# Learning what a PDZ domain asks of a small binder

The target is a PDZ domain-containing protein from the bacterium Ideonella sakaiensis, and the sequence below may be just one domain of it. PDZ domains are best known for gripping the tail ends of other proteins in a groove between a strand and a helix.

Target sequence: MGVDTGLLVAQASGPAAAAGISQGDVLLSINGAPAGNIDEVRAAVAKADKTVAVLIWRDGNKIFVPVRLG

The binder is a minibinder, a single small chain of 79 residues.

Starting binder sequence: SSELEREFRWAQELVERELGGRELSFEERDGRRFARIRLPSGLVVEMDLSEYPPEETLRIIRSILRSYFPNLPPPPWER

Folding the sequences together gives this model.
């Protein structure tokens, strides 16, 4: 894997898709929780009220994507 | 290794039985092993477990399972 602890986005639907995330992106972090730490990622999403800041890798770039949950 | 295959199958069966395979599944595709994780945000992400040494993969599988099962039951061969 060319990206450190990233997780491949296999599908994006609902809030993630509306925010412009798509299959093939690589998840790097959610609200600062690194993708390789699944406990922290799940907690960050569960704790979020309205928006999560998702960091992805796409075409050689790190991109912050705000995803509205509510 | 045969130990890794046994662990992977156990994890696969456990999450299918207990979670229905929706929130978390362990899948094998084209000779590679994946953990597939559905998040509430509408993201489904995959970790390619075949990119790691077997010993590390065993630890990763258990770490993922503990995220979903705080009182993770021991596998049959450890009981």
């Amino acid at each position: 894997m060319g990206v450190d602890t990233g997780l491949l986005v296999a599908q994006a639907s609902g809030p993630a898709a509306a925010a412009g995330i798509s299959q093939g992106d690589v998840l790097l972090s959610i609200n600062g929780a690194p993708a390789g730490n699944i406990d922290e990622v799940r907690a960050a999403v569960a704790k979020a009220d309205k928006t999560v800041a998702v960091l992805i890798w796409r075409d050689g770039n790190k991109i912050f994507v705000p995803v509205r949950l509510g | 290794s045969s130990e890794l295959e046994r662990e992977f199958r156990w994890a696969q069966e456990l999450v299918e039985r207990e979670l229905g395979g929706r929130e978390l599944s362990f899948e094998e595709r084209d000779g590679r092993r994946f953990a597939r994780i559905r998040l509430p945000s509408g993201l489904v992400v995959e970790m390619d477990l075949s990119e790691y040494p077997p010993e590390e993969t065993l630890r990763i599988i258990r770490s993922i399972l503990r995220s979903y099962f705080p009182n993770l039951p021991p596998p049959p061969w450890e009981r």

The site on the target combines a strand, a helix and nearby loops. The strand, from Leu7 to Ala12, offers greasy side chains and an exposed backbone edge. The helix brings Ile38, Asp39, Val41, Arg42 and Val45, so it mixes greasy patches with both charges.

The starting binder lays its third strand along the target's strand. Binder residues Gly42, Val44 and Glu46 make backbone hydrogen bonds there, while Leu43 and Val45 point greasy side chains at the target. The binder's second helix reaches the target's helix through Ser67 and Tyr68.

Every structure here, and every gain, loss or neutral result, is a computed estimate and not a laboratory measurement. Each variant is compared with the baseline, meaning the best-ranked design so far, which changes only when a variant is predicted to improve on it.

## 1. Ser67Gln

This variant replaces Ser67, on the binder's second helix, with glutamine, and the predicted effect is negative. In the baseline, Ser67 hydrogen-bonds to the target's Asp39 and Arg42, and its backbone also bonds to Arg42. The model gives no reliable placement for Gln67, so its new contacts can't be read. Glutamine is also polar, so its greater size is the likelier problem. The starting design remains the baseline.

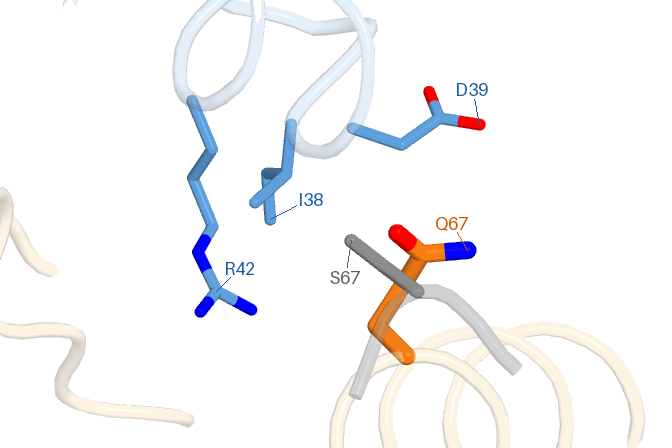
Close-up of Ser67Gln, with the old side chain in gray, the new one in orange, and the target's Ile38, Asp39 and Arg42 in blue. Throughout, dashed lines are the polar contacts of just the one model drawn; the text follows the consensus of the predictions, so the two can differ.

## 2. Glu51Asp

Here Glu51, in a binder loop, becomes aspartate, and the predicted effect is neutral. Neither side chain has a lasting contact with the target. The substitution keeps the negative charge and shortens the side chain by one carbon, so a small response is perhaps unsurprising. The baseline does not change.

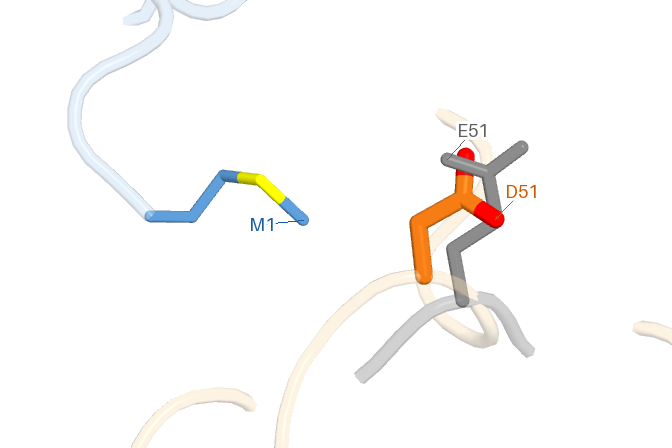
Close-up of Glu51Asp, with the target's Met1.

## 3. Tyr68Phe

The substitution is Tyr68 to phenylalanine, next to Ser67 on the second helix, and its predicted effect is positive. Tyr68 both hydrogen-bonds to the target's Arg42 and rests its ring against it. Phe68 gives up the hydrogen bond but keeps the ring contact. Elsewhere, the binder's Glu46 loses its contact with the target's Ala10. One inference is that the aromatic ring matters more here than the hydroxyl, which must shed water to bind. Phe68 is carried forward in the new baseline.

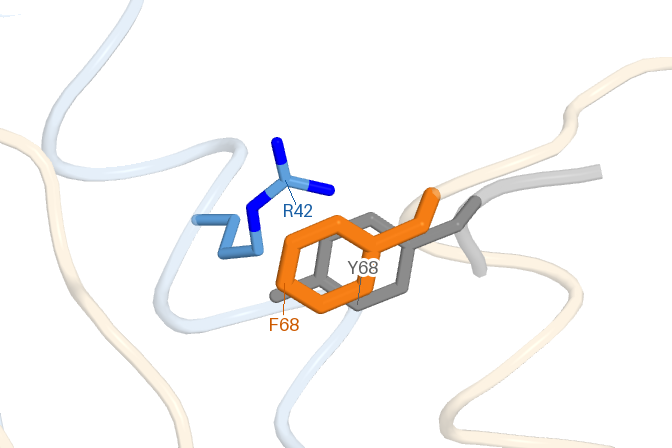
Close-up of Tyr68Phe, with the target's Arg42.

## 4. Tyr52Phe

Tyr52, in a binder loop, gives way to phenylalanine, again removing a single hydroxyl. The predicted effect is negative. Tyr52 sits against the target's Met1 in the baseline, and Phe52 has no lasting contact. Phenylalanine is just as able to touch a greasy methionine, so the chemistry alone doesn't explain the lost contact. The baseline keeps Tyr52.

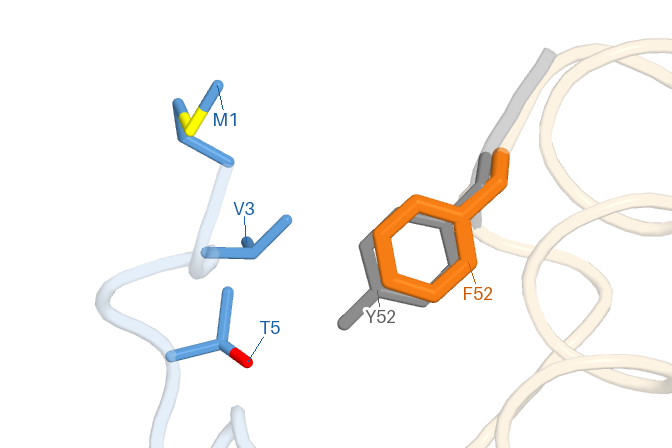
Close-up of Tyr52Phe, with the target's Met1, Val3 and Thr5.

## 5. Leu43Ala

This variant trims Leu43, on the binder's third strand, to alanine, with a strongly negative predicted effect. Leu43 fills a greasy spot formed by the target's Val9, Ala16 and Ile21. The variant has no dependable modelled pose, so what Ala43 touches is unknown. Alanine has much less greasy surface to bury, which probably leaves this spot underfilled. Leu43 stays in the baseline.

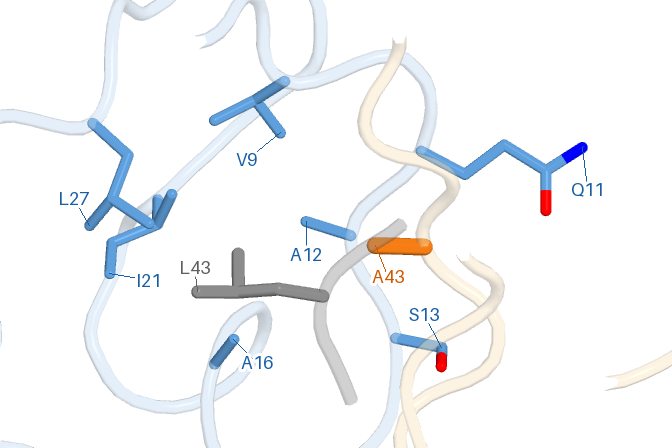
Close-up of Leu43Ala, the variant laid onto the earlier design's pose, with the target's Val9, Gln11, Ala12, Ser13, Ala16, Ile21 and Leu27.

## 6. Pro40Ala/Leu43Ile/Val45Pro

Three substitutions arrive together: Pro40 to alanine in a loop, and Leu43 to isoleucine and Val45 to proline on the third strand. The predicted effect is strongly negative. In the baseline, Pro40 touches the target's Val45, Leu43 touches Val9, Ala16 and Ile21, and the binder's own Val45 touches Leu7, Val9 and Leu27. None of the replacements is placed with confidence. Proline is a poor fit for most strands, so Val45Pro is a natural suspect, but the trial can't separate the three. The baseline is unchanged.

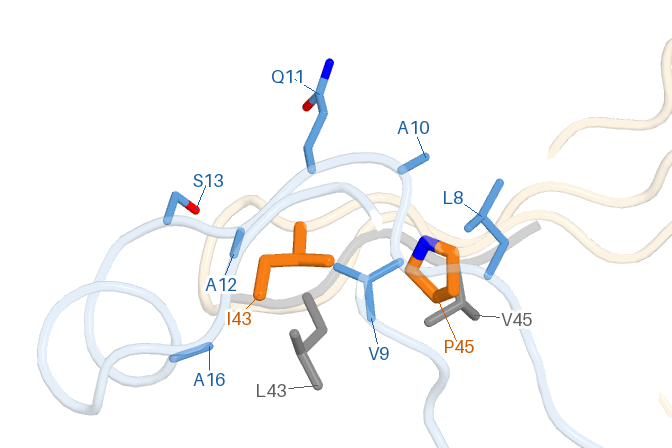
Close-up of Leu43Ile and Val45Pro, the variant laid onto the earlier design's pose, with the target's Leu8, Val9, Ala10, Gln11, Ala12, Ser13 and Ala16.

## 7. Ser67Arg

Ser67 is tested again, this time as arginine, and the predicted effect is strongly negative. In the current baseline, Ser67 rests against the target's Asp39 and bonds to Arg42 through both its side chain and its backbone. Arg67 has no trustworthy pose. The new positive charge could attract Asp39 but would repel Arg42, and the side chain is far bulkier than serine's. Bulk is the reason that would also cover the glutamine result. Ser67 stays.

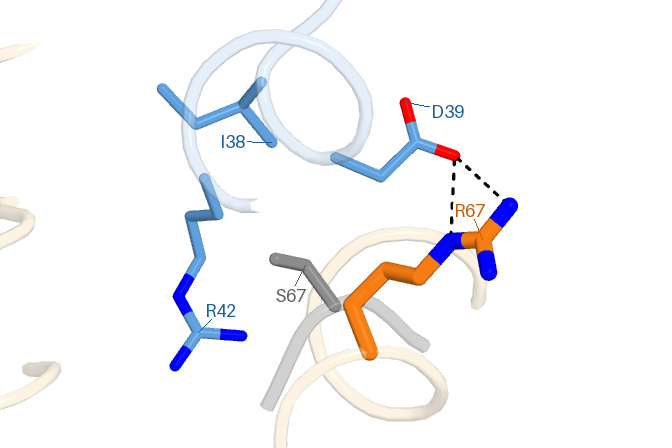
Close-up of Ser67Arg, with the target's Ile38, Asp39 and Arg42.

## 8. Val45Trp

Val45, in the middle of the third strand, is exchanged for tryptophan. The predicted effect is strongly negative. Valine nestles among the target's Leu7, Val9 and Leu27, whereas the position of Trp45 is unresolved. Tryptophan is greasy too, so the likely trouble is size: this spot may have no room for a double ring. The baseline retains Val45.

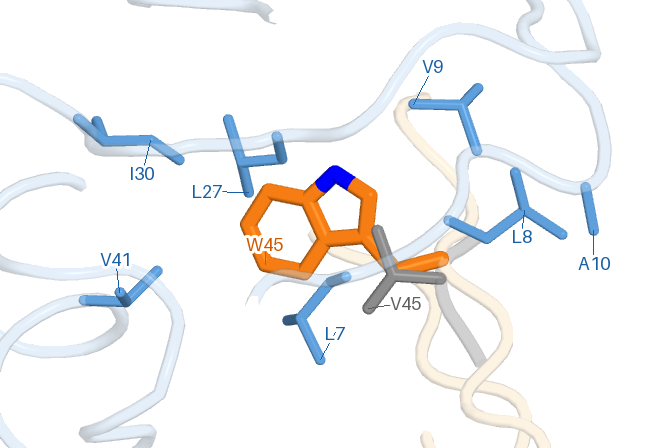
Close-up of Val45Trp, with the target's Leu7, Leu8, Val9, Ala10, Leu27, Ile30 and Val41.

## 9. Ser67Asp

Now Ser67 becomes aspartate, and once more the predicted effect is strongly negative. The serine's contacts are the same as before: Asp39 beside it, and Arg42 bonded through side chain and backbone. Asp67 might be expected to pair with the positive Arg42, but it would also bring a negative charge near Asp39. The model offers no reliable pose to settle the matter. With neutral, positive and negative replacements all disfavored, small size looks like serine's main asset. The baseline stands.

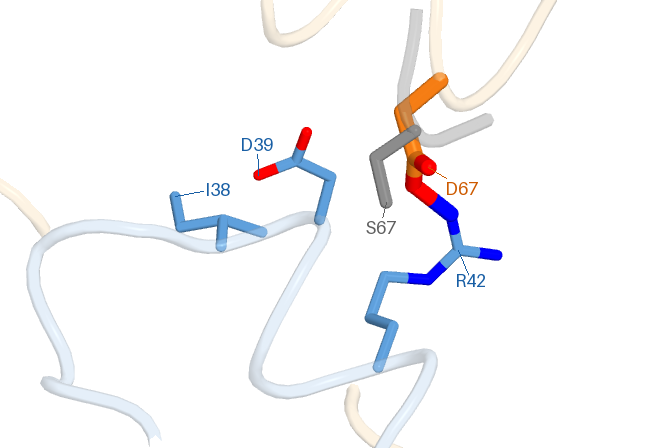
Close-up of Ser67Asp, with the target's Ile38, Asp39 and Arg42.

## 10. Val45Tyr

Tyrosine takes the place of Val45 in this variant, and the model predicts a strongly negative effect. The valine's contacts with the target's Leu7, Val9 and Leu27 are replaced by an arrangement too uncertain to read. As with tryptophan, a large ring probably overfills a place suited to a compact side chain. Val45 remains in the baseline.

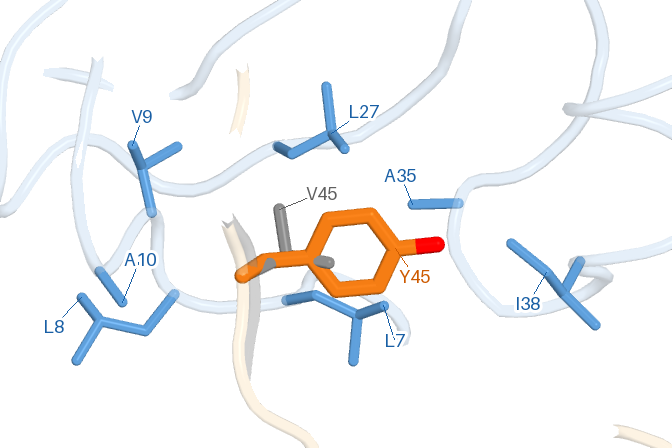
Close-up of Val45Tyr, with the target's Leu7, Leu8, Val9, Ala10, Leu27, Ala35 and Ile38.

## 11. Leu43Arg

Leu43 is changed to arginine, for a strongly negative predicted effect. The leucine's neighbors on the target, Val9, Ala16 and Ile21, are all nonpolar. Arg43 has no confident placement, but a positive charge among such neighbors would lose water and gain little in return, which plausibly accounts for the result. The baseline keeps its leucine.

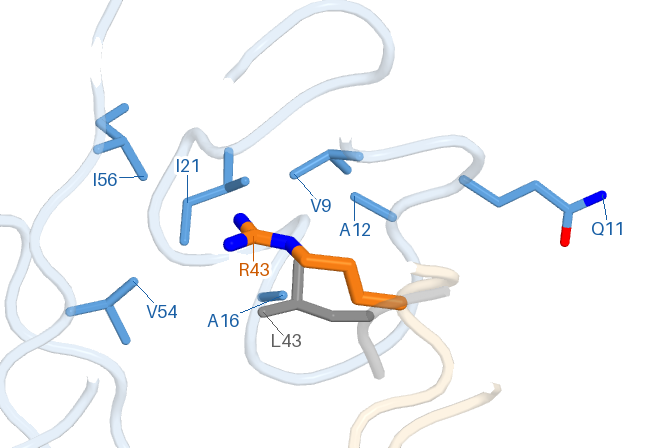
Close-up of Leu43Arg, the variant laid onto the earlier design's pose, with the target's Val9, Gln11, Ala12, Ala16, Ile21, Val54 and Ile56.

## 12. Met47Lys

Met47, toward the end of the third strand, is replaced by lysine, and the predicted effect is positive. Both side chains lie against the target's Leu7, and the binder's Glu46 regains its contact with Ala10. Lysine's long hydrocarbon chain can plausibly stand in for methionine while its charged end stays in water. Lys47 joins Phe68 in the new baseline.

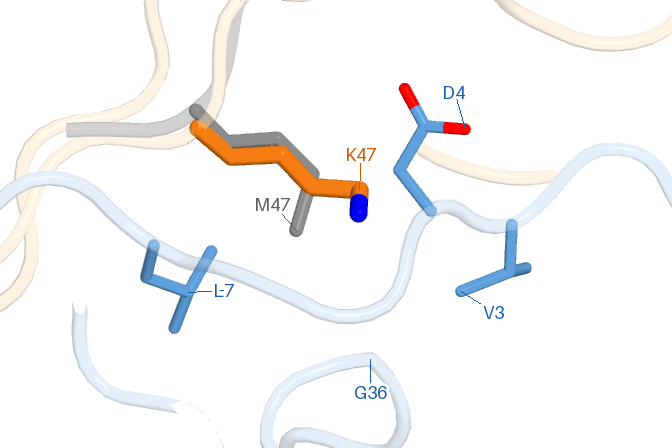
Close-up of Met47Lys, with the target's Val3, Asp4, Leu7 and Gly36.

## 13. Ile37His

Ile37, on the binder's second strand, becomes histidine, with a neutral predicted effect. Ile37 touches the target's Ile38; His37 keeps that contact and adds Arg42. Other binder residues shift as well: Glu23 forms a salt bridge with Arg42, Lys47 bonds to the backbone of Gly36, and Ser63 bonds to Asp39. Against that, Pro40 loses the target's Val45, and the binder's Val45 loses Val9 and Leu27. The polar gains may simply offset the greasy losses. The baseline stays as it was.

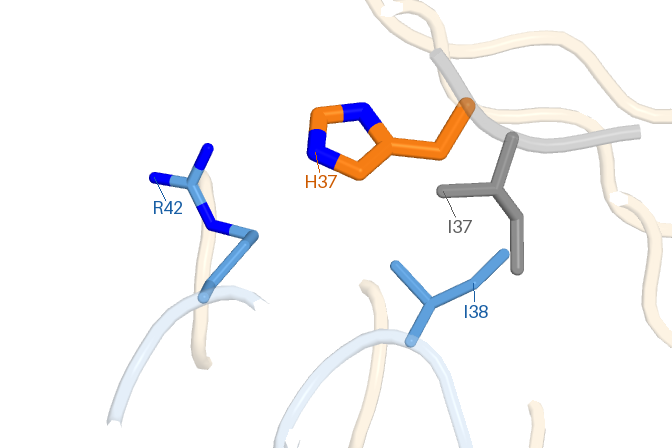
Close-up of Ile37His, with the target's Ile38 and Arg42.

## 14. Arg36Val/Glu51Pro/Ser63Lys

This variant combines Arg36 to valine on the second strand, Glu51 to proline in a loop, and Ser63 to lysine on the second helix. The predicted effect is positive. Arg36 only grazes the target's Ala10 and Gln11, and Val36 has no lasting contact. Glu51 sits near Asp4, a like charge, and Pro51 removes that possible repulsion. Ser63 grazes Asp39, while Lys63 grazes Gly36 and Asn37.

Around them, Glu23 gains a salt bridge with Arg42, Glu46 gains Leu8, and Ser67 gains Ile38 but loses its side-chain hydrogen bonds to Asp39 and Arg42. The contacts don't show which substitution matters most. All three enter the new baseline.

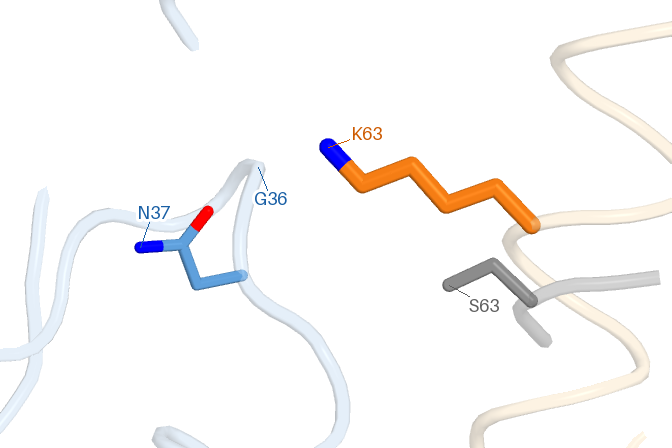
Close-up of Ser63Lys, with the target's Gly36 and Asn37.

## 15. Glu23Arg/Val44Ala/Glu46Asp

Loop residue Glu23 becomes arginine, and on the third strand Val44 becomes alanine and Glu46 becomes aspartate. Together they have a strongly negative predicted effect. Glu23's salt bridge with the target's Arg42 turns into two positive charges close together, a likely source of repulsion. Ala44 keeps the backbone bonds to Ala10 and Gln11 and the contact with Gln11. Asp46 keeps its backbone bond to Leu8 but loses side-chain contact with Leu8 and Ala10. Ser67 also loses Asp39, and Phe68 loses Ile38. The blame can't be divided with certainty, and the baseline holds.

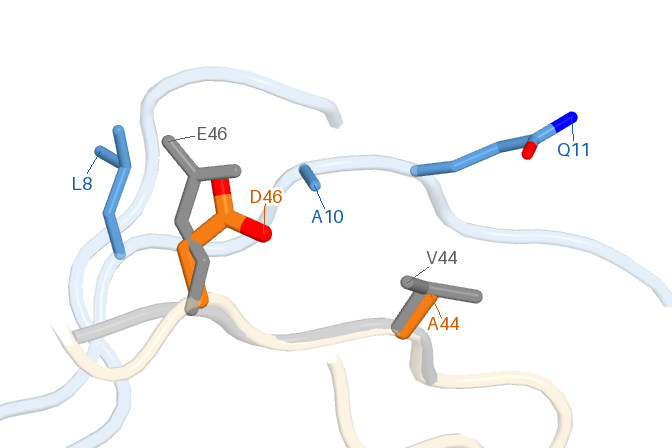
Close-up of Val44Ala and Glu46Asp, with the target's Leu8, Ala10 and Gln11.

## 16. Tyr52Phe

Tyr52 to phenylalanine returns on the newer baseline, and this time the predicted effect is neutral. Tyr52 now only brushes the target's Asp4, and Phe52 has no lasting contact. With so little touching the target to begin with, there is probably little to lose. The baseline still carries Tyr52.

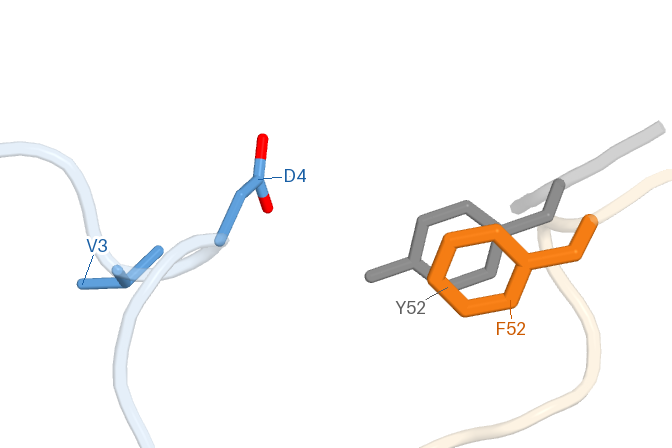
Close-up of Tyr52Phe, with the target's Val3 and Asp4.

## 17. Leu43Gly/Thr57Ala/Lys63Ser

Leu43 becomes glycine on the third strand, while on the second helix Thr57 becomes alanine and Lys63 becomes serine. The predicted effect is strongly negative. Leu43's contacts with the target's Val9, Ala16 and Ile21 shrink to a faint touch on Gln11 and Ala16. Thr57 has no lasting contact before or after, and Ser63 loses Lys63's light touch on Gly36 and Asn37.

Ser67 regains side-chain hydrogen bonds to Asp39 and Arg42, but Leu39 loses Val41, Glu46 loses Leu8, and Phe68 loses Ile38. Losing the greasy side chain at 43 is the likeliest cause, though the three changes aren't separated. The baseline is kept.

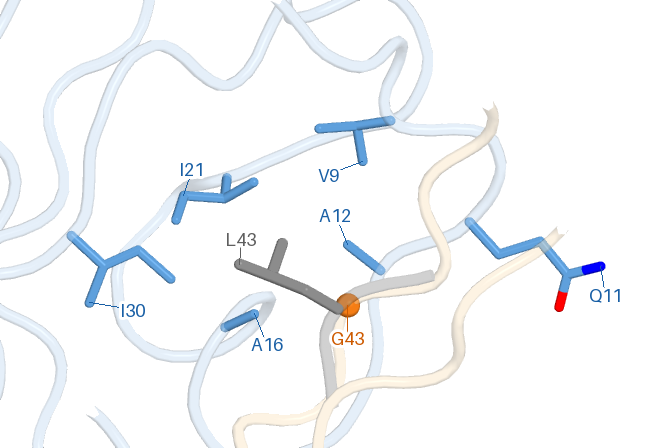
Close-up of Leu43Gly, with the target's Val9, Gln11, Ala12, Ala16, Ile21 and Ile30.

## 18. Asp48Asn

Asp48, at the end of the third strand, is swapped for asparagine, and the predicted effect is neutral. Neither residue has a lasting contact with the target. The substitution removes a negative charge at nearly constant size, and at this distance from the target that seems to matter little. The baseline remains unchanged.

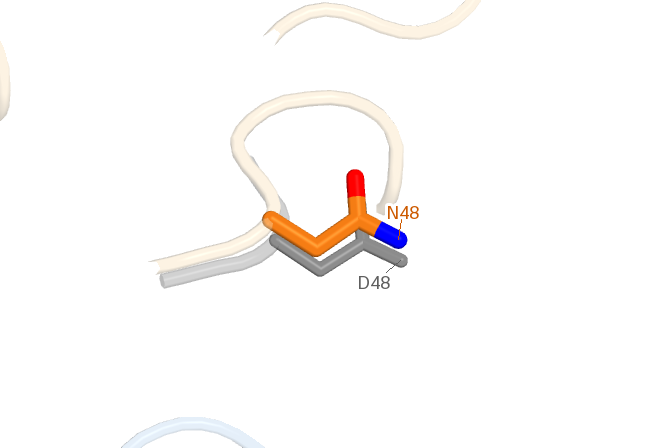
Close-up of Asp48Asn; no target residue is close enough to be drawn.

## The final design

The best-ranked design is the variant from trial 14. It differs from the start by Arg36Val, Met47Lys, Glu51Pro, Ser63Lys and Tyr68Phe, and it is predicted to be a large improvement, with a confidently modelled interface.

Final binder sequence: SSELEREFRWAQELVERELGGRELSFEERDGRRFAVIRLPSGLVVEKDLSPYPPEETLRIIRKILRSFFPNLPPPPWER

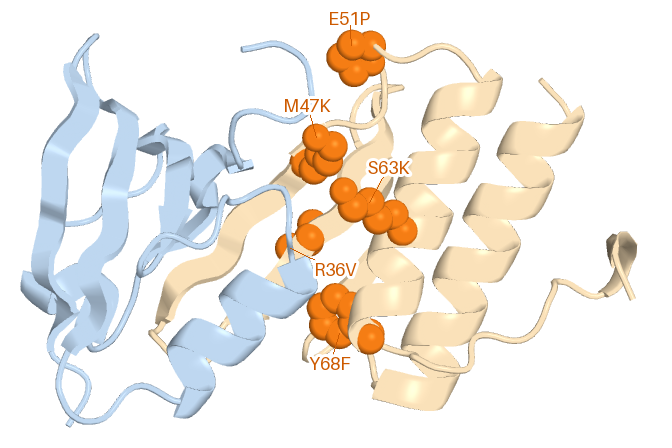
The whole final complex, with the target in pale blue, the binder in pale orange, and the side chains that differ from the start as orange spheres.

## What this target wants from a binder

The predictions favor a binder strand that runs along the target's own strand, holding it by backbone hydrogen bonds from Gly42, Val44 and Glu46, with Ser41 adding one to Ala16. From that strand, position 43 should send a leucine toward Val9, Ala16 and Ile21. Alanine and arginine are each strongly disfavored there, and glycine and isoleucine appear only in combinations that also fare badly. Position 45 suits a compact, greasy valine, and large aromatic rings are best avoided. Position 47 needs a long side chain that can lie along Leu7, and lysine is preferred to methionine.

Facing the target's helix, position 67 favors a small serine; glutamine, arginine and aspartate all do worse. Position 68 favors a plain aromatic ring against Arg42. Position 37 accepts either isoleucine or histidine. A negative charge at position 23 looks useful opposite Arg42, and a positive one looks risky, though that reversal was tried only alongside other changes.

Farther out, the predictions are more forgiving. Asp48Asn and Glu51Asp are neutral, and Tyr52Phe goes from negative to neutral as the baseline changes. Valine at 36, proline at 51 and lysine at 63 help as a set, but their separate contributions remain unknown.